# Side-chain swaps in a minibinder against Puccinia cutinase

The target was cutinase from Puccinia.

Target sequence: MAYTSMAKDIISVVPGGVLHDIVYSSSAEYMRTPKEGAQSGLKYLKEQVKNCPKMVFVLMGYSKGAMVVTQILASKELPAGKVVAVVLFGNPYYQAGLPQNKCSAKTGKGIATNNAMMVAAPQVYVPLIWDCCNTGDMICFGGTNMGPHLQYGSKKDDAKTFIISKLKPALAKGKSGGRKDTSK

Starting binder: DIVEKLYAIYDELLDAGQEENARVFLEFIEDYKEAAESGNDVPSEDEVFDIVGVYFLSISEEFLAFVESLR

A model of the two together, with the target as the first chain:
Amino acid sequence: MAYTSMAKDIISVVPGGVLHDIVYSSSAEYMRTPKEGAQSGLKYLKEQVKNCPKMVFVLMGYSKGAMVVTQILASKELPAGKVVAVVLFGNPYYQAGLPQNKCSAKTGKGIATNNAMMVAAPQVYVPLIWDCCNTGDMICFGGTNMGPHLQYGSKKDDAKTFIISKLKPALAKGKSGGRKDTSK
Amino acid sequence: DIVEKLYAIYDELLDAGQEENARVFLEFIEDYKEAAESGNDVPSEDEVFDIVGVYFLSISEEFLAFVESLR
């Protein structure tokens, strides 16, 4: 997922942001790798807040990266009030009928929702989440076609609009440079 | 080349007796090739491997280790 073009466009409208990629293990122990990524992202967020207490964050995740972002949101270690927008594409935790849900899928559920490791974002973050699932996506919808999972490029403009709508008010209150966390 | 690695995964599915999963994965390879021809929104090689791992996580630890060995 090419977050660089989105970040560049957002920075042109809301200067002062930087892009940070979350590094995590790509081992065959899939359920553990999202947890390790979430720990890495939390460490980075806490260090940035320590160094710049007015900093705010936008979290973006695609596919497995959406699991990492969701686990960051669910962590009790996440500093309150610092994440101001969340954008997810092809989320394995997706469940139809939730208020944060976006894009074409009106039914279905993600491939990880029947897993003992299912994670849901806390309710406080629901107004900040843009959770995008295309109908038929094998990962977030429960379909059999990978094509929809590869076609989130057309949703970037809508995601960008959502991010800016959350980021501008948050920065007006705190006068901080925005930061964006992504996975892979 | 990522496409060569994807065909290796397909062959491994066949060797493991996963005929239905192999058939579905062959369609994934075609969808990937079409997406790669369409431009800048193609997932990275790492993202493709993550997608494969998420979709096939229930097959076996041996299969997932094979997939990771290609990364």
């Amino acid at each position: 997922m090419a977050y660089t073009s989105m970040a560049k466009d957002i920075i042109s409208v809301v200067p002062g942001g930087v892009l940070h990629d979350i590094v995590y293990s790509s081992s065959a122990e899939y359920m553990r790798t999202p947890k390790e990524g979430a720990q890495s992202g939390l460490k980075y967020l806490k260090e940035q807040v320590k160094n710049c207490p007015k900093m705010v964050f936008v979290l973006m995740g695609y596919s497995k990266g959406a699991m990492v972002v969701t686990q960051i949101l669910a962590s009790k270690e996440l500093p309150a009030g610092k994440v101001v927008a969340v954008v997810l594409f092809g989320n394995p935790y997706y469940q139809a009928g939730l208020p944060q849900n976006k894009c074409s899928a009106k039914t279905g559920k993600g491939i990880a929702t029947n897993n003992a490791m299912m994670v849901a974002a806390p309710q406080v973050y629901v107004p900040l989440i843009w959770d995008c699932c295309n109908t038929g996506d094998m990962i977030c919808f429960g379909g059999t076609n990978m094509g929809p999972h590869l076609q989130y490029g057309s949703k970037k403009d809508d995601a960008k609009t959502f991010i800016i709508s959350k980021l501008k008010p948050a920065l007006a209150k705190g006068k901080s440079g925005g930061r964006k966390d992504t996975s892979k | 080349d990522i496409v060569e690695k994807l065909y290796a995964i397909y062959d491994e599915l066949l060797d493991a007796g996963q005929e239905e999963n192999a058939r579905v994965f062959l369609e994934f390879i075609e969808d990937y090739k079409e997406a790669a021809e369409s431009g800048n929104d193609v997932p990275s090689e790492d993202e493709v491997f993550d997608i494969v791992g998420v979709y096939f996580l229930s097959i076996s630890e041996e299969f997932l280790a094979f997939v990771e060995s290609l990364r």

All structures and binding changes here were predicted computationally, not measured.

## Aspartate 31 to glycine, isoleucine 51 to tyrosine, glutamate 68 to leucine

The binder's Asp31 hydrogen-bonded to the target's Gly147 backbone, Ile51 lay against the target's Tyr62, Met146 and His149, and Glu68 grazed its Ser26. Relative to the parent, the best design so far, these swaps seemed to strongly disfavor predicted complex formation. No reliable pose emerged. Glycine can destabilize a helix and tyrosine might have crowded its neighbors, but neither was tested alone.

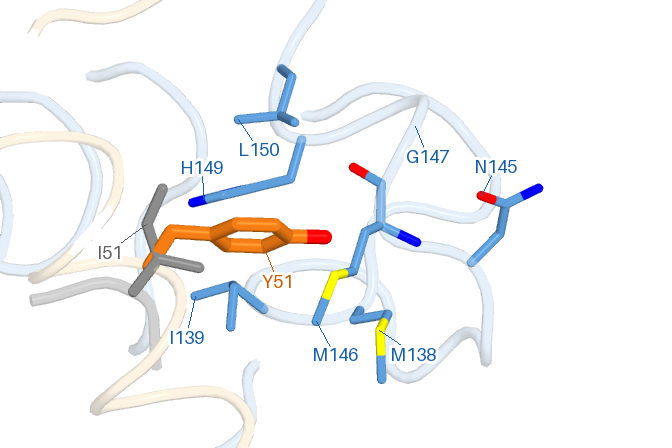
Isoleucine 51 to tyrosine near the target's Met146, His149 and Leu150, with the old side chain gray, the new one orange and target residues blue. Here and below, any dashes link polar atoms that lie close in one sampled model; the discussion ignores those that don't recur across predictions.

## Valine 24 to isoleucine, valine 48 to methionine, leucine 57 to methionine

The binder's Val24 brushed the target's Met138 and Thr144, while Val48 and Leu57 made no lasting contact. In predicted binding, this variant was an improvement, and it became the parent. Met57 reached the target's Ile111, Met48 grazed its Leu150, and Ile24 had no stable partner. Methionine's flexible reach may have helped, though the credit belonged to the set.

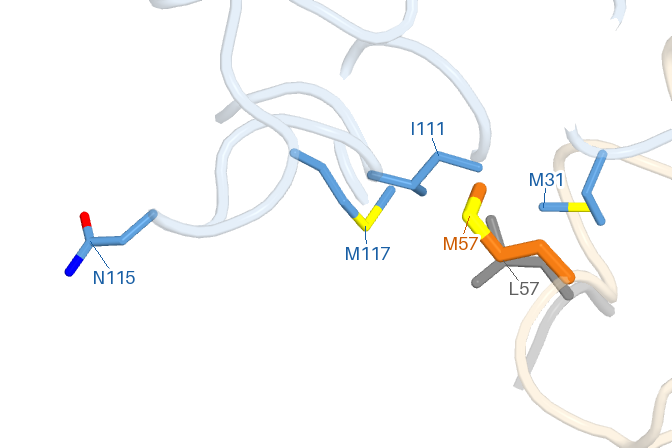
Leucine 57 to methionine near the target's Met31 and Ile111.

## Phenylalanine 56 to alanine

The binder's Phe56 had no lasting target contact. With alanine, the variant underperformed the parent in modelled binding. Ala56 also made no contact, but neighboring Tyr55 and Met57 lost the target's Ile139 and Ile111, respectively. The ring may have supported the binder's own fold.

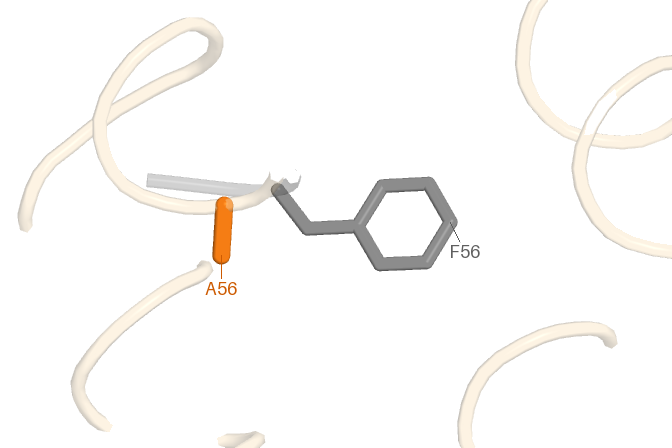
Phenylalanine 56 to alanine, with no target residue close enough to draw.

## Aspartate 50 to asparagine, leucine 64 to phenylalanine

The binder's Asp50 formed a salt bridge with the target's Lys64, while its own Leu64 had no steady partner. The pair was predicted to be strongly affinity-reducing and gave no dependable pose. Lost charge attraction and added bulk were both plausible causes.

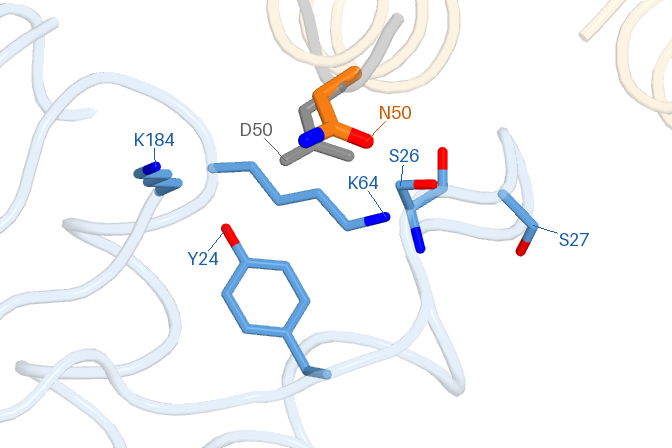
Aspartate 50 to asparagine beside the target's Lys64 and Lys184.

## Aspartate 50 to glutamate, isoleucine 51 to valine, tyrosine 55 to aspartate

On the binder's third helix, Asp50 paired with the target's Lys64, Ile51 met its Tyr62 and His149, and Tyr55 covered its Ile111, Met138 and Ile139. The swaps appeared to weigh heavily against modelled complex formation, leaving no trustworthy pose. Placing a charge against that hydrophobic patch was a likely cost, although it was not isolated.

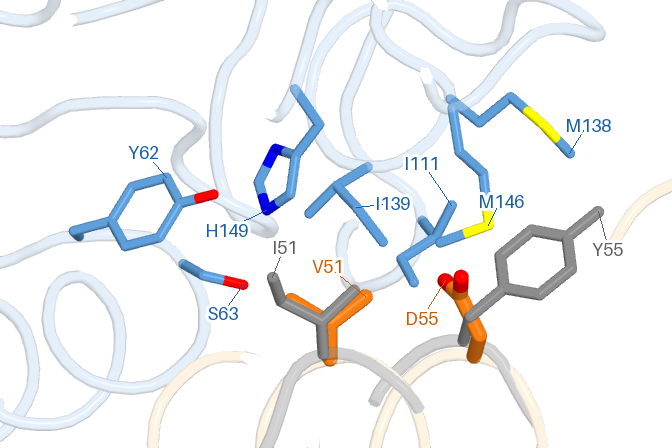
Tyrosine 55 to aspartate and isoleucine 51 to valine, laid onto the parent's pose near the target's Tyr62, Met138 and Ile139.

## Tyrosine 55 to phenylalanine

The binder's Tyr55 rested on the target's Ile111, Met138 and Ile139. For predicted binding, phenylalanine was neither a gain nor a loss, so the parent stayed. Phe55 kept those contacts and added the target's Met146, while the binder's Asp31 lost its hydrogen bond. The tyrosine hydroxyl appeared dispensable.

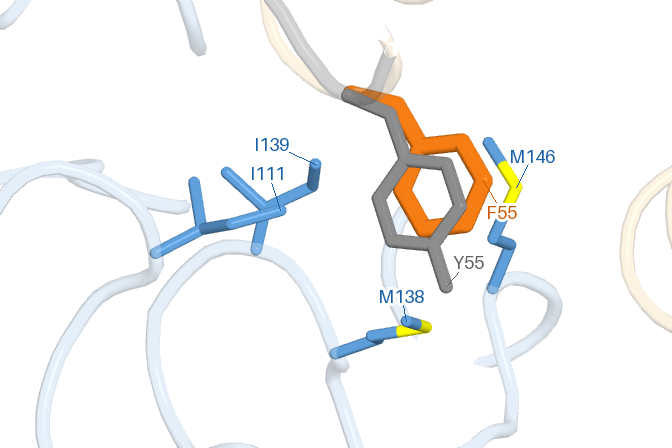
Tyrosine 55 to phenylalanine among the target's Ile111, Met138, Ile139 and Met146.

## Glutamate 47 to aspartate, leucine 64 to isoleucine, alanine 65 to glutamate

The binder's Glu47 touched the target's Tyr62 and hydrogen-bonded to its Met1 backbone; Leu64 and Ala65 lacked steady partners. This variant fell short of the parent in computed binding. Asp47 kept the hydrogen bond but lost Tyr62, perhaps through shorter reach. Ile64 met the target's Ala28 and Met31, and Glu65 grazed Ala28, so new contacts did not guarantee a gain.

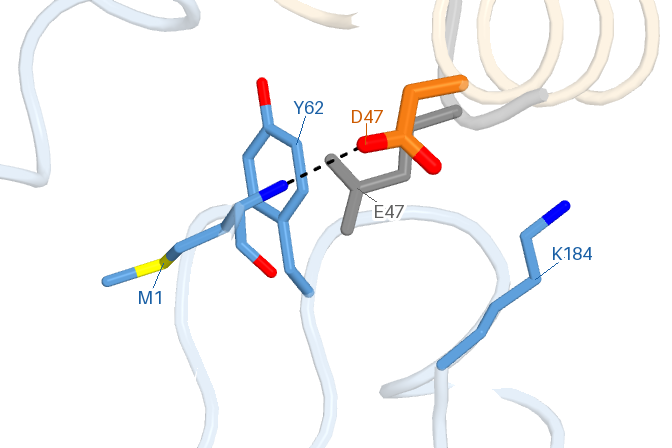
Glutamate 47 to aspartate near the target's Met1 and Tyr62.

## Phenylalanine 28 to leucine, aspartate 50 to asparagine

The binder's Phe28 leaned on the target's Met146, and Asp50 paired with its Lys64. The prediction classed this variant as affinity-reducing. Both new residues touched the same partners, but neutral Asn50 could not form the salt bridge. That loss, or leucine's smaller surface, could have been responsible.

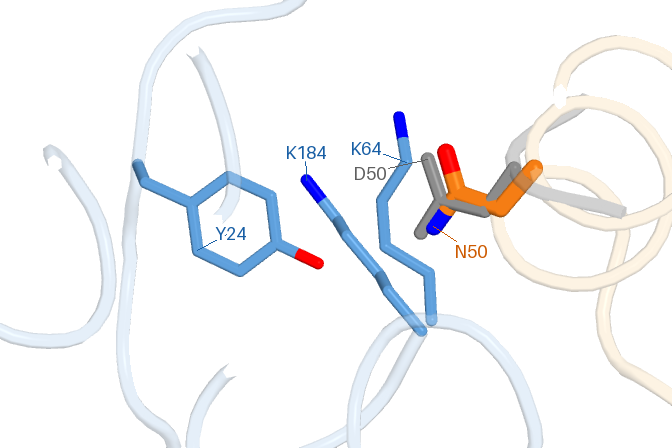
Aspartate 50 to asparagine near the target's Tyr24 and Lys64.

## Aspartate 31 to glycine, methionine 57 to phenylalanine

The binder's Asp31 hydrogen-bonded to the target's Gly147, and Met57 touched its Ile111. Compared with the parent, the swaps seemed to sharply disfavor predicted association, and no credible pose resulted. Both variants carrying Gly31 fared this way. A loosened helix seemed likelier than the missing hydrogen bond, whose loss had been tolerated elsewhere, though Phe57 may also have hurt.

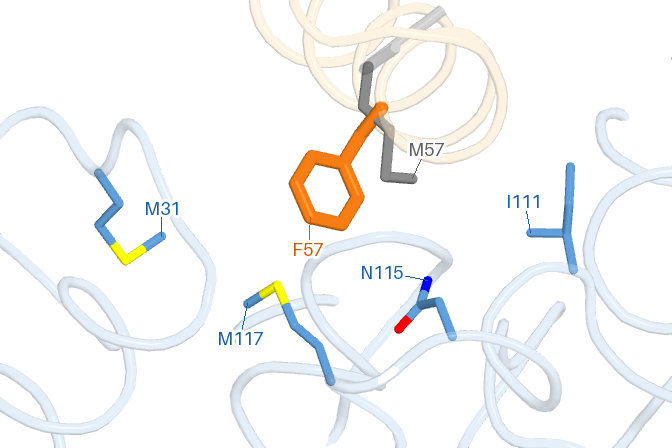
Methionine 57 to phenylalanine near the target's Met31 and Ile111.

## Valine 54 to threonine, leucine 64 to tyrosine, alanine 65 to glutamate

The binder's Val54 nestled among the target's Lys64, Met67, Pro92, Ile111 and Ile139; Leu64 and Ala65 had no lasting contacts. In modelled binding, this was a large step backward, without a reliable pose. Threonine may have buried a hydroxyl in a mostly nonpolar hollow, but the other swaps confounded that reading.

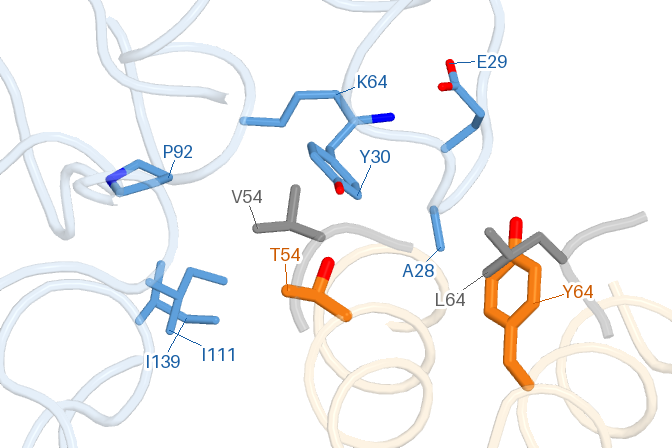
Valine 54 to threonine and leucine 64 to tyrosine, with the target's Tyr30, Pro92, Ile111 and Ile139.

## Tyrosine 32 to phenylalanine, aspartate 41 to lysine, methionine 48 to tryptophan

The binder's Tyr32 and Met48 skimmed the target's Leu150, and Asp41 formed a salt bridge with its Lys156. This variant trailed the parent badly in predicted binding and could not be placed with confidence. Charge repulsion from Lys41 or crowding by Trp48 might have contributed.

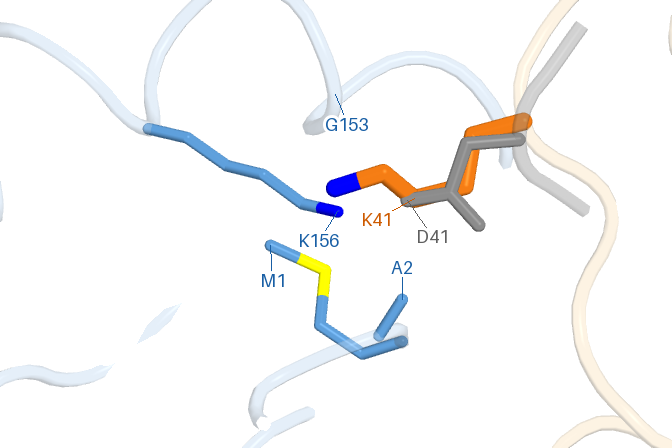
Aspartate 41 to lysine, laid onto the parent's pose near the target's Lys156.

## Phenylalanine 28 to lysine, leucine 64 to tyrosine

The binder's Phe28 contacted the target's Met146, while Leu64 had no regular partner. The pair was computed to be strongly affinity-reducing, with no dependable pose. Lysine probably suited the nonpolar surface poorly, although Tyr64 had also appeared in another steep decline.

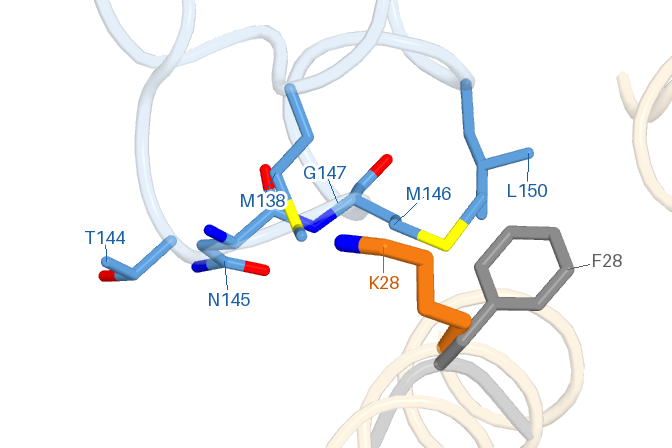
Phenylalanine 28 to lysine, laid onto the parent's pose near the target's Met146 and Leu150.

## Leucine 64 to phenylalanine

The binder's Leu64, on the fourth helix, did not steadily touch the target. This swap seemed to disfavor predicted complex formation. Phe64 only grazed the target's Ala28, and the contacts offered no clear explanation. Every variant replacing this leucine had lost ground, hinting at a structural role.

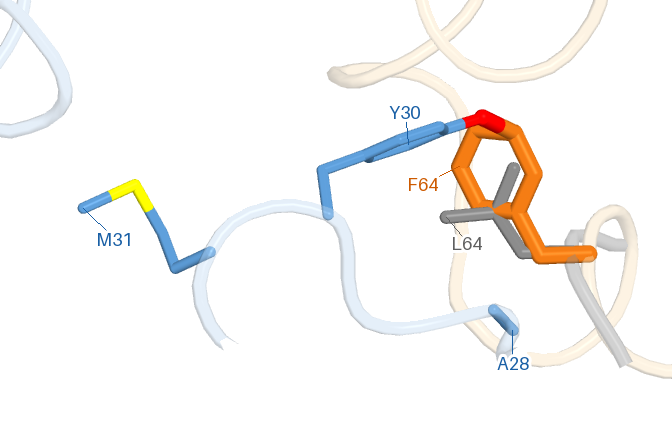
Leucine 64 to phenylalanine near the target's Ala28, Tyr30 and Met31.

## Glycine 53 to glutamate

The binder's Gly53, on the third helix, only brushed the target's Met31. In computed binding, glutamate was an improvement, and this variant became the parent. Glu53 hydrogen-bonded to the target's Tyr30 and formed a salt bridge with its Lys64. The pose shifted, moving the binder's Met57 from the target's Ile111 to Pro34 and bringing the binder's Glu68 against the target's Arg32. The new polar contacts probably helped, and replacing glycine may have steadied the helix.

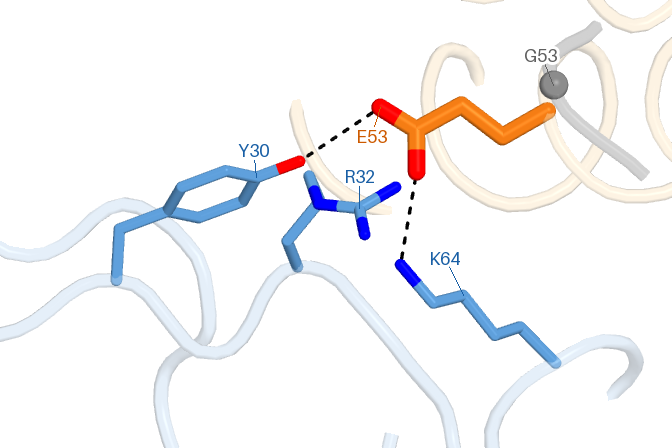
Glycine 53 to glutamate with the target's Tyr30, Arg32 and Lys64.

## Aspartate 1 to glycine, alanine 35 to leucine, alanine 65 to glutamate

None of these binder residues had a lasting target contact. The variant outperformed the parent in predicted binding and replaced it. Only Leu35 gained a partner, the target's Leu150, making added hydrophobic burial a plausible but unisolated cause.

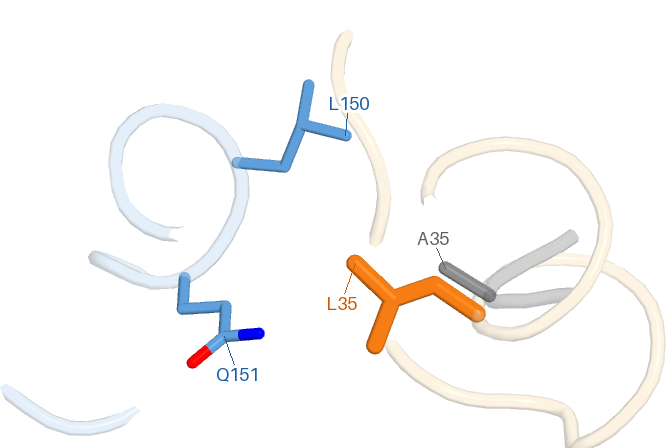
Alanine 35 to leucine beside the target's Leu150 and Gln151.

## Glutamate 27 to lysine, tyrosine 55 to phenylalanine

The binder's Glu27 had no steady partner, and Tyr55 now lay against the target's Met138 and Met146. The pair was predicted to be affinity-enhancing and was carried forward. Phe55 kept those contacts, while Lys27 lightly touched the target's Asn145, which explained little. Phe55 alone had been neutral, suggesting a role for Lys27, but that was in a different parent and pose.

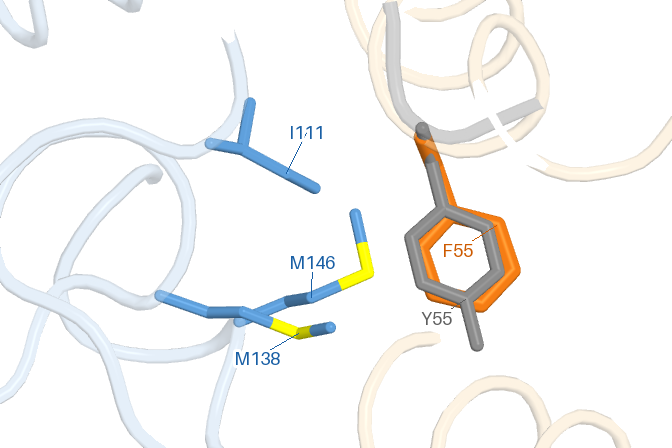
Tyrosine 55 to phenylalanine near the target's Met138 and Met146.

## Glutamate 53 to leucine, arginine 71 to asparagine

The binder's Glu53 bonded to the target's Tyr30 and Lys64, while Arg71 touched that tyrosine and sat near the like-charged lysine. These swaps seemed to strongly disfavor modelled complex formation. The pose shifted, Leu53 met the target's Ser27, and Asn71 had no stable contact. Losing glutamate's polar bonds likely mattered, though Arg71 changed too.

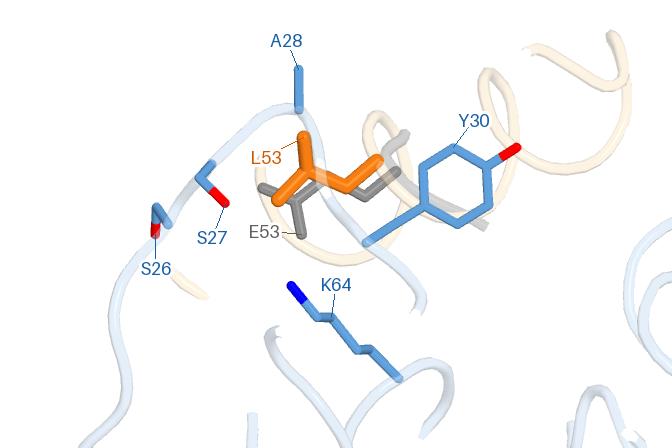
Glutamate 53 to leucine, with the parent laid onto the new pose near the target's Ser27, Tyr30 and Lys64.

## What the predictions favored

The best design was the variant that added Lys27 and Phe55. It had a confidently modelled interface and far better predicted binding than the start.

Final binder: GIVEKLYAIYDELLDAGQEENARIFLKFIEDYKELAESGNDVPSEDEMFDIVEVFFMSISEEFLEFVESLR

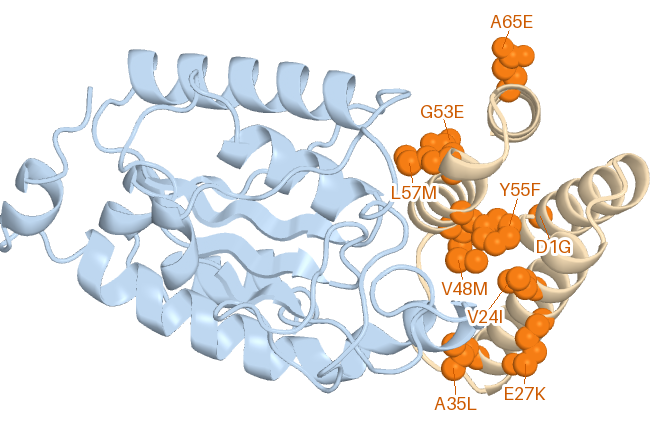
The final complex, with the target pale blue, the binder pale orange and side chains differing from the start as orange spheres.

The predictions favored hydrophobic binder side chains across the center of the interface. Ile24, Phe28 and Phe55 covered the target's Met146, Leu35 and Met48 met its Leu150, and Ile51 lay against its Tyr62 and His149. Val54 fitted by the target's Pro92 and Ile139, and Met57 by its Pro34 and Met67.

Beside this surface, they favored acidic binder residues: Glu53, the only swap that helped on its own, and Asp50 near the target's Lys64, with Glu61 and Glu68 pairing with its Arg32.

They disfavored trimming the binder's Phe56 or enlarging its Leu64, although neither steadily touched the target. On the weaker evidence of combined swaps, they also argued against polar or charged side chains at binder positions 28, 54 and 55, glycine at 31, and removing the negative charge at 50 or 53.